Nanobody recognition of a mixed apolar and charged site on a Kribbella membrane protein

A surface that interleaves hydrocarbon with charge poses a chemical problem: a binder must cover the apolar groups without stripping water from polar ones that it cannot repay with hydrogen bonds. The site considered here, on a TIGR04222 domain-containing membrane protein from Kribbella, combines helical alanines and leucines, a tryptophan-bearing loop, and both acidic and basic side chains. All structures and effects on binding described here are computational predictions, not experimental measurements.

The target sequence, possibly a single domain of the protein, is: MTRAAALSLHELSYLCGGPRRAVLTAVLALCQSEQLEIGADGRAHRLDEVGWGDALEQAVLDVVPSAGLELESIVDAVAESKAMRATRGMLAARGLALRWFPGLTGAGRRARHEVLTNPPEGLRRIAVLGAEAIQDAQLRRTLTDPTYRQRLTLTPCQTVELTP

The starting nanobody is: EVQLVESGGGLVQAGGSLRLSCVASGITISSHIMAWYRQPPGNERDWVATIQDSSTKYADSVKGRFTVSRDNAKNTLYLQMNSLEPEDTATYYCWDHDYWIWGQGTLVTVSS

Predicted starting complex, target first:
Amino acid sequence: MTRAAALSLHELSYLCGGPRRAVLTAVLALCQSEQLEIGADGRAHRLDEVGWGDALEQAVLDVVPSAGLELESIVDAVAESKAMRATRGMLAARGLALRWFPGLTGAGRRARHEVLTNPPEGLRRIAVLGAEAIQDAQLRRTLTDPTYRQRLTLTPCQTVELTP
Amino acid sequence: EVQLVESGGGLVQAGGSLRLSCVASGITISSHIMAWYRQPPGNERDWVATIQDSSTKYADSVKGRFTVSRDNAKNTLYLQMNSLEPEDTATYYCWDHDYWIWGQGTLVTVSS
Repeated sequence: MTRAAALSLHELSYLCGGPRRAVLTAVLALCQSEQLEIGADGRAHRLDEVGWGDALEQAVLDVVPSAGLELESIVDAVAESKAMRATRGMLAARGLALRWFPGLTGAGRRARHEVLTNPPEGLRRIAVLGAEAIQDAQLRRTLTDPTYRQRLTLTPCQTVELTP
Repeated sequence: EVQLVESGGGLVQAGGSLRLSCVASGITISSHIMAWYRQPPGNERDWVATIQDSSTKYADSVKGRFTVSRDNAKNTLYLQMNSLEPEDTATYYCWDHDYWIWGQGTLVTVSS
């Protein structure tokens, strides 16, 4: 078992793509739990649901209004947050990230390489591979192509489907 | 391999009790946010209960009847279900928020 296989979703996303990936993955997790939704406007919109109390997810919820906020603005607001530093700190405690500077250790780069070679399924797959691994093409384009717009009543909060 | 495996489901008469277990392997769940969900036949999956550290939360429909707990030494999550009613009939799933993984589910059928 690789060290990456034991990481939480948010630790794995940070390992594989840094703060930007961790925010992307947290937003998608919140969509699956119906605390956020992604609208046709390309923005995440806060819904009135009680979260689980995860620090990074709460940091995202705290900055996202019901009127909506673009993913890049959420990244800007959360990347240097206390919650994001705590996520890095957990990786540093495992010997995978540097404690006082941005970046991964040699062990961290090896762990990232191993999981990239054999990516997991579901939301953990998006944590490893990024937004391009989102199976729902409409959601993927909404999140990855700033010029993509169309009339939608609702963009479903879907990620890579869980496989049996 | 990381797995959550539920057990303890079965057929029970209304008013009865069951205790479900969810054994985790490949990860340690002691510090994780863990939850139980259920999926009634032909319906969507519904949240039942969450445990984080010593804090627990319950859906209104099960409050006072169900208790979620965890035994860290056994790496196991429990759901004690009392005063069961036919509407509690569902497949019950264990879920680990931190790792983002579901168990396979265990069927509970409550007969009148």

Residues are numbered sequentially along each chain, not by an antibody convention. Initially, nanobody I33, T50, W95 and H97 gather around target W52, while CDR3 residues 98 to 100 meet the target's N-terminal segment and nearby helices. Each variant derives from the best design so far, called the parent sequence.

The first variant is Y99M. Nanobody Y99 lies against target A5, A6 and R124, hydrogen bonding to the A5 backbone and, through its own backbone, to R124. The modelled interface improves, and the substitution is kept. Methionine retains the R124 bond and rests on A6 and L7, although the A5 bond and some packing around target W52 and D54 disappear. A flexible apolar chain may suit these small hydrophobic neighbours in this sequence context.

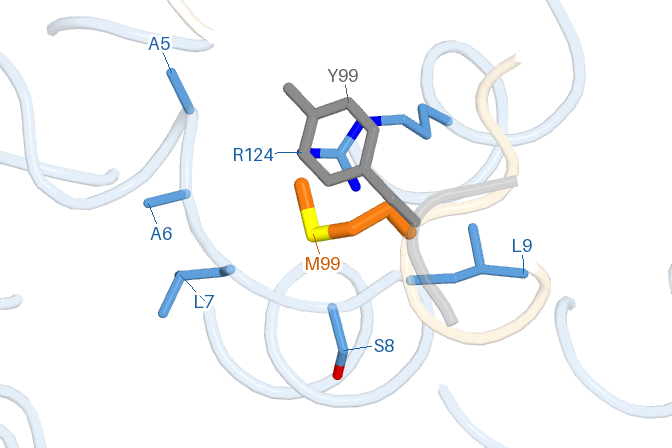
Y99M near target A5 to L9 and R124, with the old side chain gray, the new one orange and target residues blue. These views use one predicted model apiece and draw its polar contacts as dashes; the text counts only contacts that most of the models share.

D98S replaces a CDR3 aspartate that forms a main-chain hydrogen bond with target L9 and lies near the like-charged D54. This variant is expected to be a stronger binder and becomes the parent sequence. Serine preserves the bond, and nanobody I33, A35 and Y37 gain contact with target W52. Relief of charge repulsion is the likely cause.

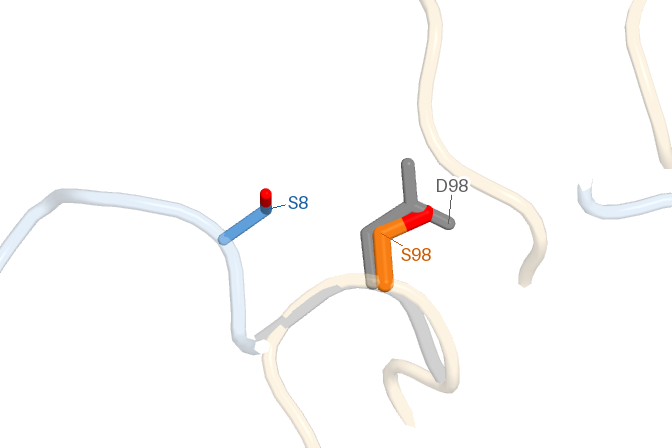
D98S beside target S8.

S31N alters a CDR1 serine with no persistent target contact. The ranking is essentially unchanged, and the parent sequence stands. Asparagine only grazes target M90, suggesting a peripheral position.

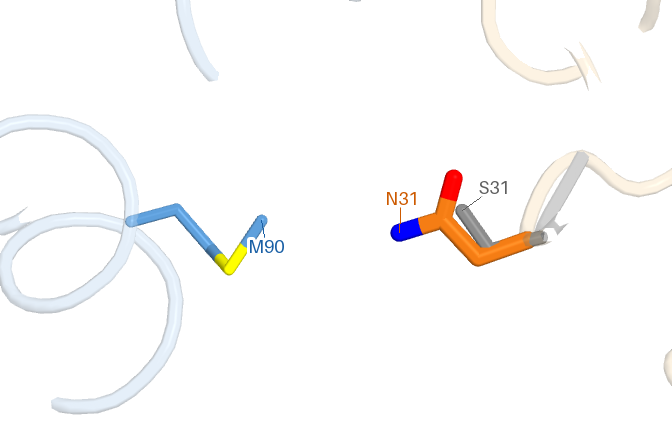
S31N beside target M90.

A35S adds a hydroxyl to a nanobody alanine that touches target W52. The variant ranks far lower and is discarded. No reliable binding arrangement is predicted, so its contacts cannot be read, but a polar group may be costly to bury against the indole ring.

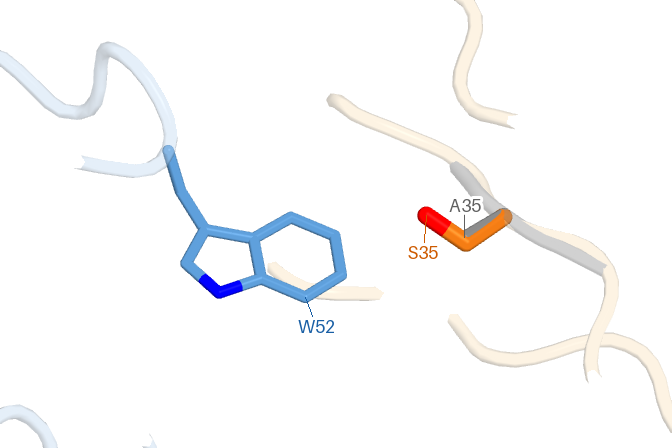
A35S, superposed on the parent's pose, with target W52.

H97Y exchanges a CDR3 histidine that packs against target W52 and E57 and hydrogen bonds to the latter. The modelled interface deteriorates sharply, so histidine stays. Again the complex has no dependable geometry. The longer tyrosine plausibly cannot fit beside the tryptophan while also serving the carboxylate.

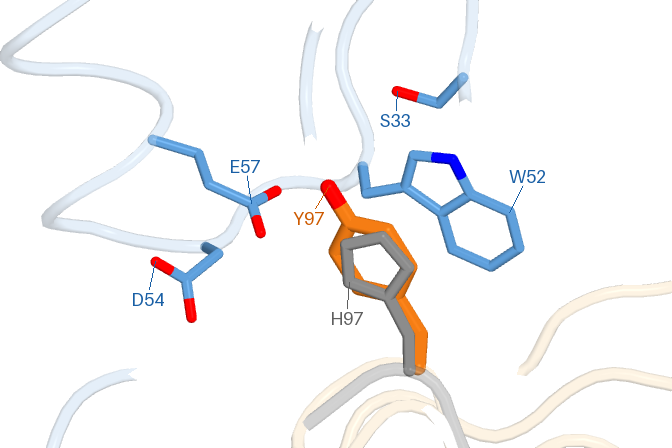
H97Y, superposed on the parent's pose, with target S33, W52, D54 and E57.

G26L/M99A combines a change to a CDR1 glycine that skims target A6 with shortening of the methionine on A6 and L7. Predicted binding holds about level, and neither substitution is adopted. Leucine also only skims A6, while alanine gives up the packing but keeps the backbone bond to R124. The side chain at 99 may matter little, though compensation between the substitutions cannot be excluded.

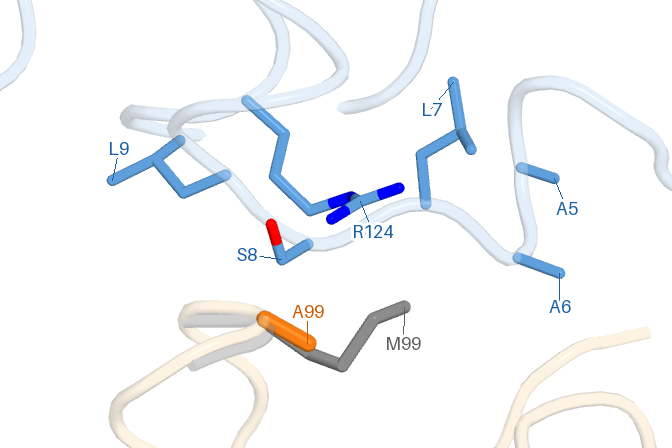
M99A with target A5 to L9 and R124.

In I33V/A35F, both original nanobody residues touch target W52, and I33 also reaches G53 and D54. The pair is expected to give a weaker binder and is dropped. Valine retains only G53; phenylalanine meets W52, but nanobody Y37, W95 and H97 lose it. Redistributing bulk seems to disturb the fit around the indole, although neither change can be blamed separately.

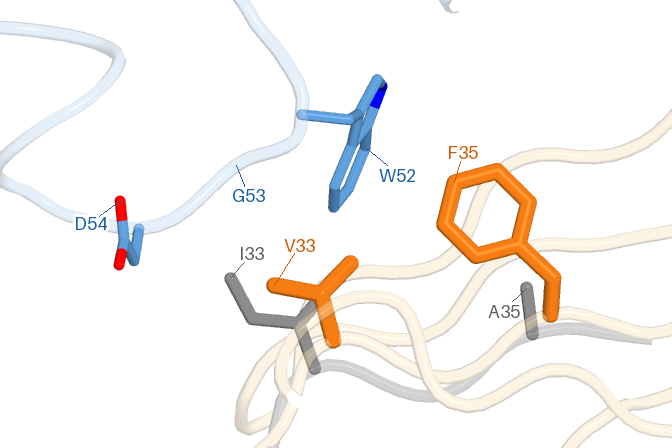
I33V/A35F with target W52, G53 and D54.

S98T adds a methyl group to the nanobody serine whose backbone pairs with target L9. The variant ranks alongside the parent sequence, which is retained. The bond persists, and a second small, neutral residue appears to serve equally well.

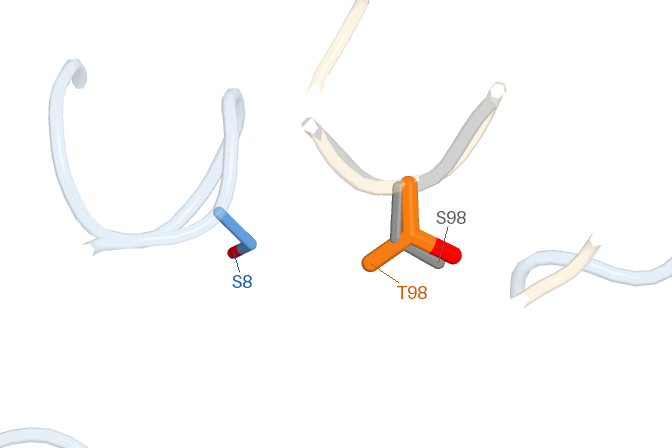
S98T beside target S8.

G26L/W95H changes the nanobody glycine at the edge of target A6 and a CDR3 tryptophan that leans on target W52. The design ranks higher, and both substitutions enter the parent sequence. L26 brushes target M1, and H95 has no consistent contact. Elsewhere, nanobody W47 and K57 reach W52 and K57 hydrogen bonds to the V50 backbone, while nanobody V2, I27 and A35 lose their contacts with A5, A6 and W52, respectively. Removing the large ring may let the target loop settle differently, but the contribution of each substitution is unresolved.

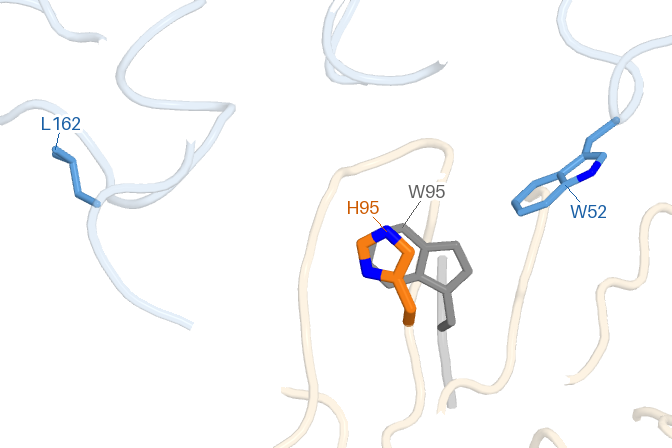
W95H with target W52 and L162.

K57S shortens the CDR2 lysine that now lies along target W52 and hydrogen bonds to the backbone of V50 and G51. A much weaker binder is predicted, and the lysine is kept. The variant cannot be placed on the target with confidence. Serine presumably lacks the reach to replace either the lysine's hydrocarbon packing or its terminal hydrogen bonds.

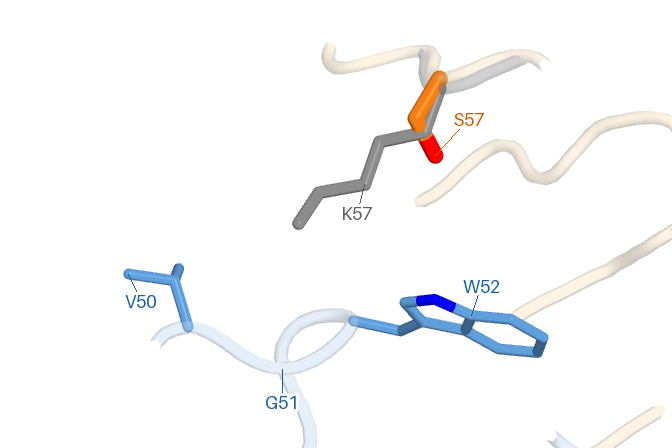
K57S, superposed on the parent's pose, with target V50, G51 and W52.

T50Y enlarges a CDR2 threonine in contact with target W52. The modelled interface is neither appreciably better nor worse, and the parent sequence remains. Tyrosine contacts W52, as does nanobody A35 once more, but K57 trades its hold on V50, G51 and W52 for a salt bridge with target D48. Nanobody D46 also approaches the like-charged target E34. Gains and losses appear to cancel.

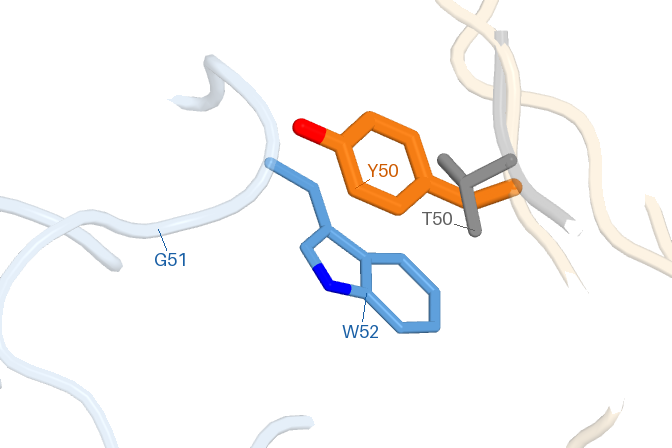
T50Y with target G51 and W52.

I33R puts a positive charge in place of the nanobody isoleucine spanning target W52, G53 and D54. The variant falls far lower in the ranking and is rejected. Arginine keeps only W52 and forms no salt bridge with D54. Nanobody W47, Q52 and K57 lose contacts with this loop, while W100 gains a hydrogen bond to target Q32 and W102 touches target T163. A long, charged chain probably disrupts a fit that the compact isoleucine supports.

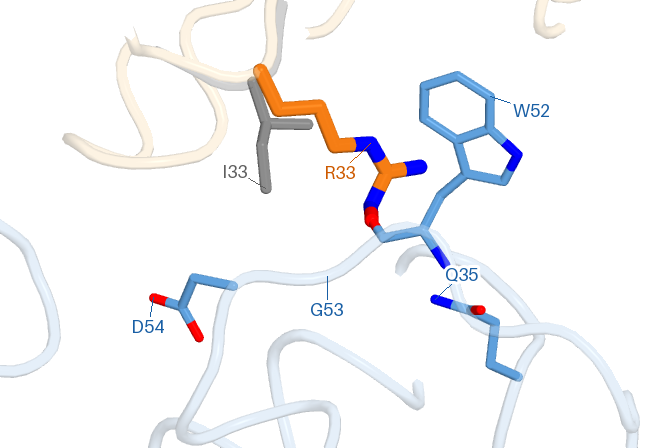
I33R with target Q35, W52, G53 and D54.

S98W introduces a large ring at the nanobody serine paired with target L9. Predicted binding is much weaker, so the substitution is not carried forward. The backbone bond survives, tryptophan packs against target S8, and nanobody W100 bonds to target Q32. However, nanobody Q52 leaves G53, and K57 loses both bonds to the target backbone. The extra bulk may shift the nanobody away from that loop.

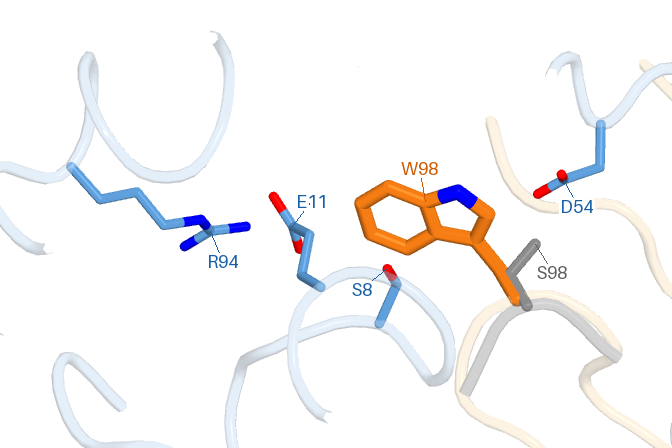
S98W with target S8, E11, D54 and R94.

L26G/S98K reverts the nanobody leucine that brushes target M1 and lengthens the same L9-paired serine. The modelled interface deteriorates severely, and both changes are set aside. G26 makes no lasting contact, while K98 keeps the L9 bond and touches S8. The W100 bond to Q32 reappears, but nanobody I33, Q52 and K57 lose contacts with target D54, G53 and V50, respectively. The resemblance to S98W suggests crowding at position 98, although the reversion may contribute.

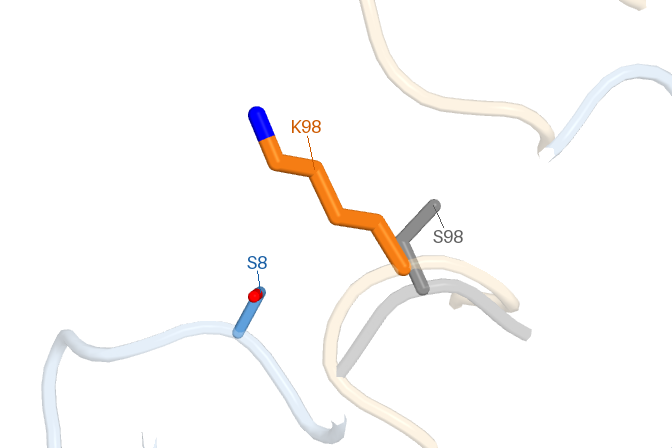
S98K beside target S8.

W100Y reduces the CDR3 ring nestled among target L9, A29, Q32 and L123. The variant ranks lower, and tryptophan is retained. Tyrosine touches the same residues and adds a hydrogen bond to Q32, while nanobody K57 loses its packing on W52. The broader indole probably fills this largely apolar pocket better.

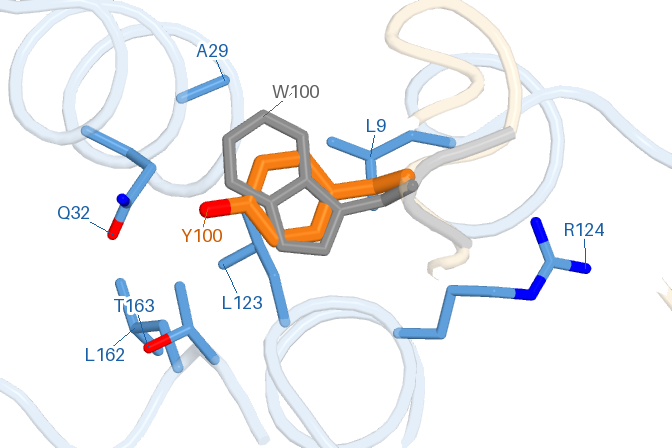
W100Y with target L9, A29, Q32, L123, R124, L162 and T163.

M99Y restores tyrosine where nanobody methionine contacts target A6 and L7 and bonds through its backbone to R124. Expected binding is about the same, leaving methionine in place. Tyrosine keeps the R124 bond, packs against L7 and S8, and hydrogen bonds to the A6 backbone. Nanobody W100 gains contact with R124, and D46 nears target E34. Methionine's earlier advantage thus seems to depend on the surrounding sequence.

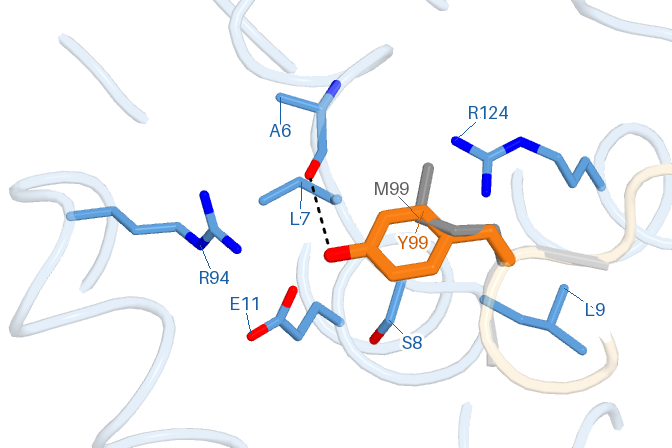
M99Y with target A6 to L9, E11, R94 and R124.

The best design overall carries G26L/W95H/D98S/Y99M and ranks far higher than the starting nanobody, with a confidently predicted interface.

Its sequence is: EVQLVESGGGLVQAGGSLRLSCVASLITISSHIMAWYRQPPGNERDWVATIQDSSTKYADSVKGRFTVSRDNAKNTLYLQMNSLEPEDTATYYCHDHSMWIWGQGTLVTVSS

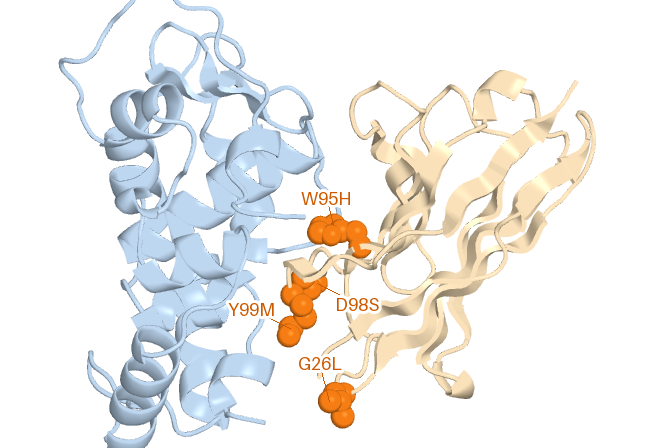
The final complex, with the target pale blue, the nanobody pale orange and side chains differing from the start as orange spheres.

The predictions favor a binder that holds two regions together. Around target W52, they favor compact apolar residues at nanobody positions 33 and 35, histidine at 97 to bond with target E57, and lysine at 57 to reach the loop backbone. Histidine at 95 is supported only in combination with L26. At the second region, they favor tryptophan at 100 in the pocket lined by target L9, A29, Q32 and L123, and a small neutral residue at 98, preserving the backbone bonds from 98 to target L9 and from 99 to target R124. Positions 31, 50 and 99 appear more permissive. The changes to avoid are a hydroxyl at 35, arginine at 33, tyrosine at 97 or 100, truncation at 57, and negative charge or bulk at 98. An added hydrogen bond to target Q32 is no sign of progress when the hold on the W52 loop is weakened in the model.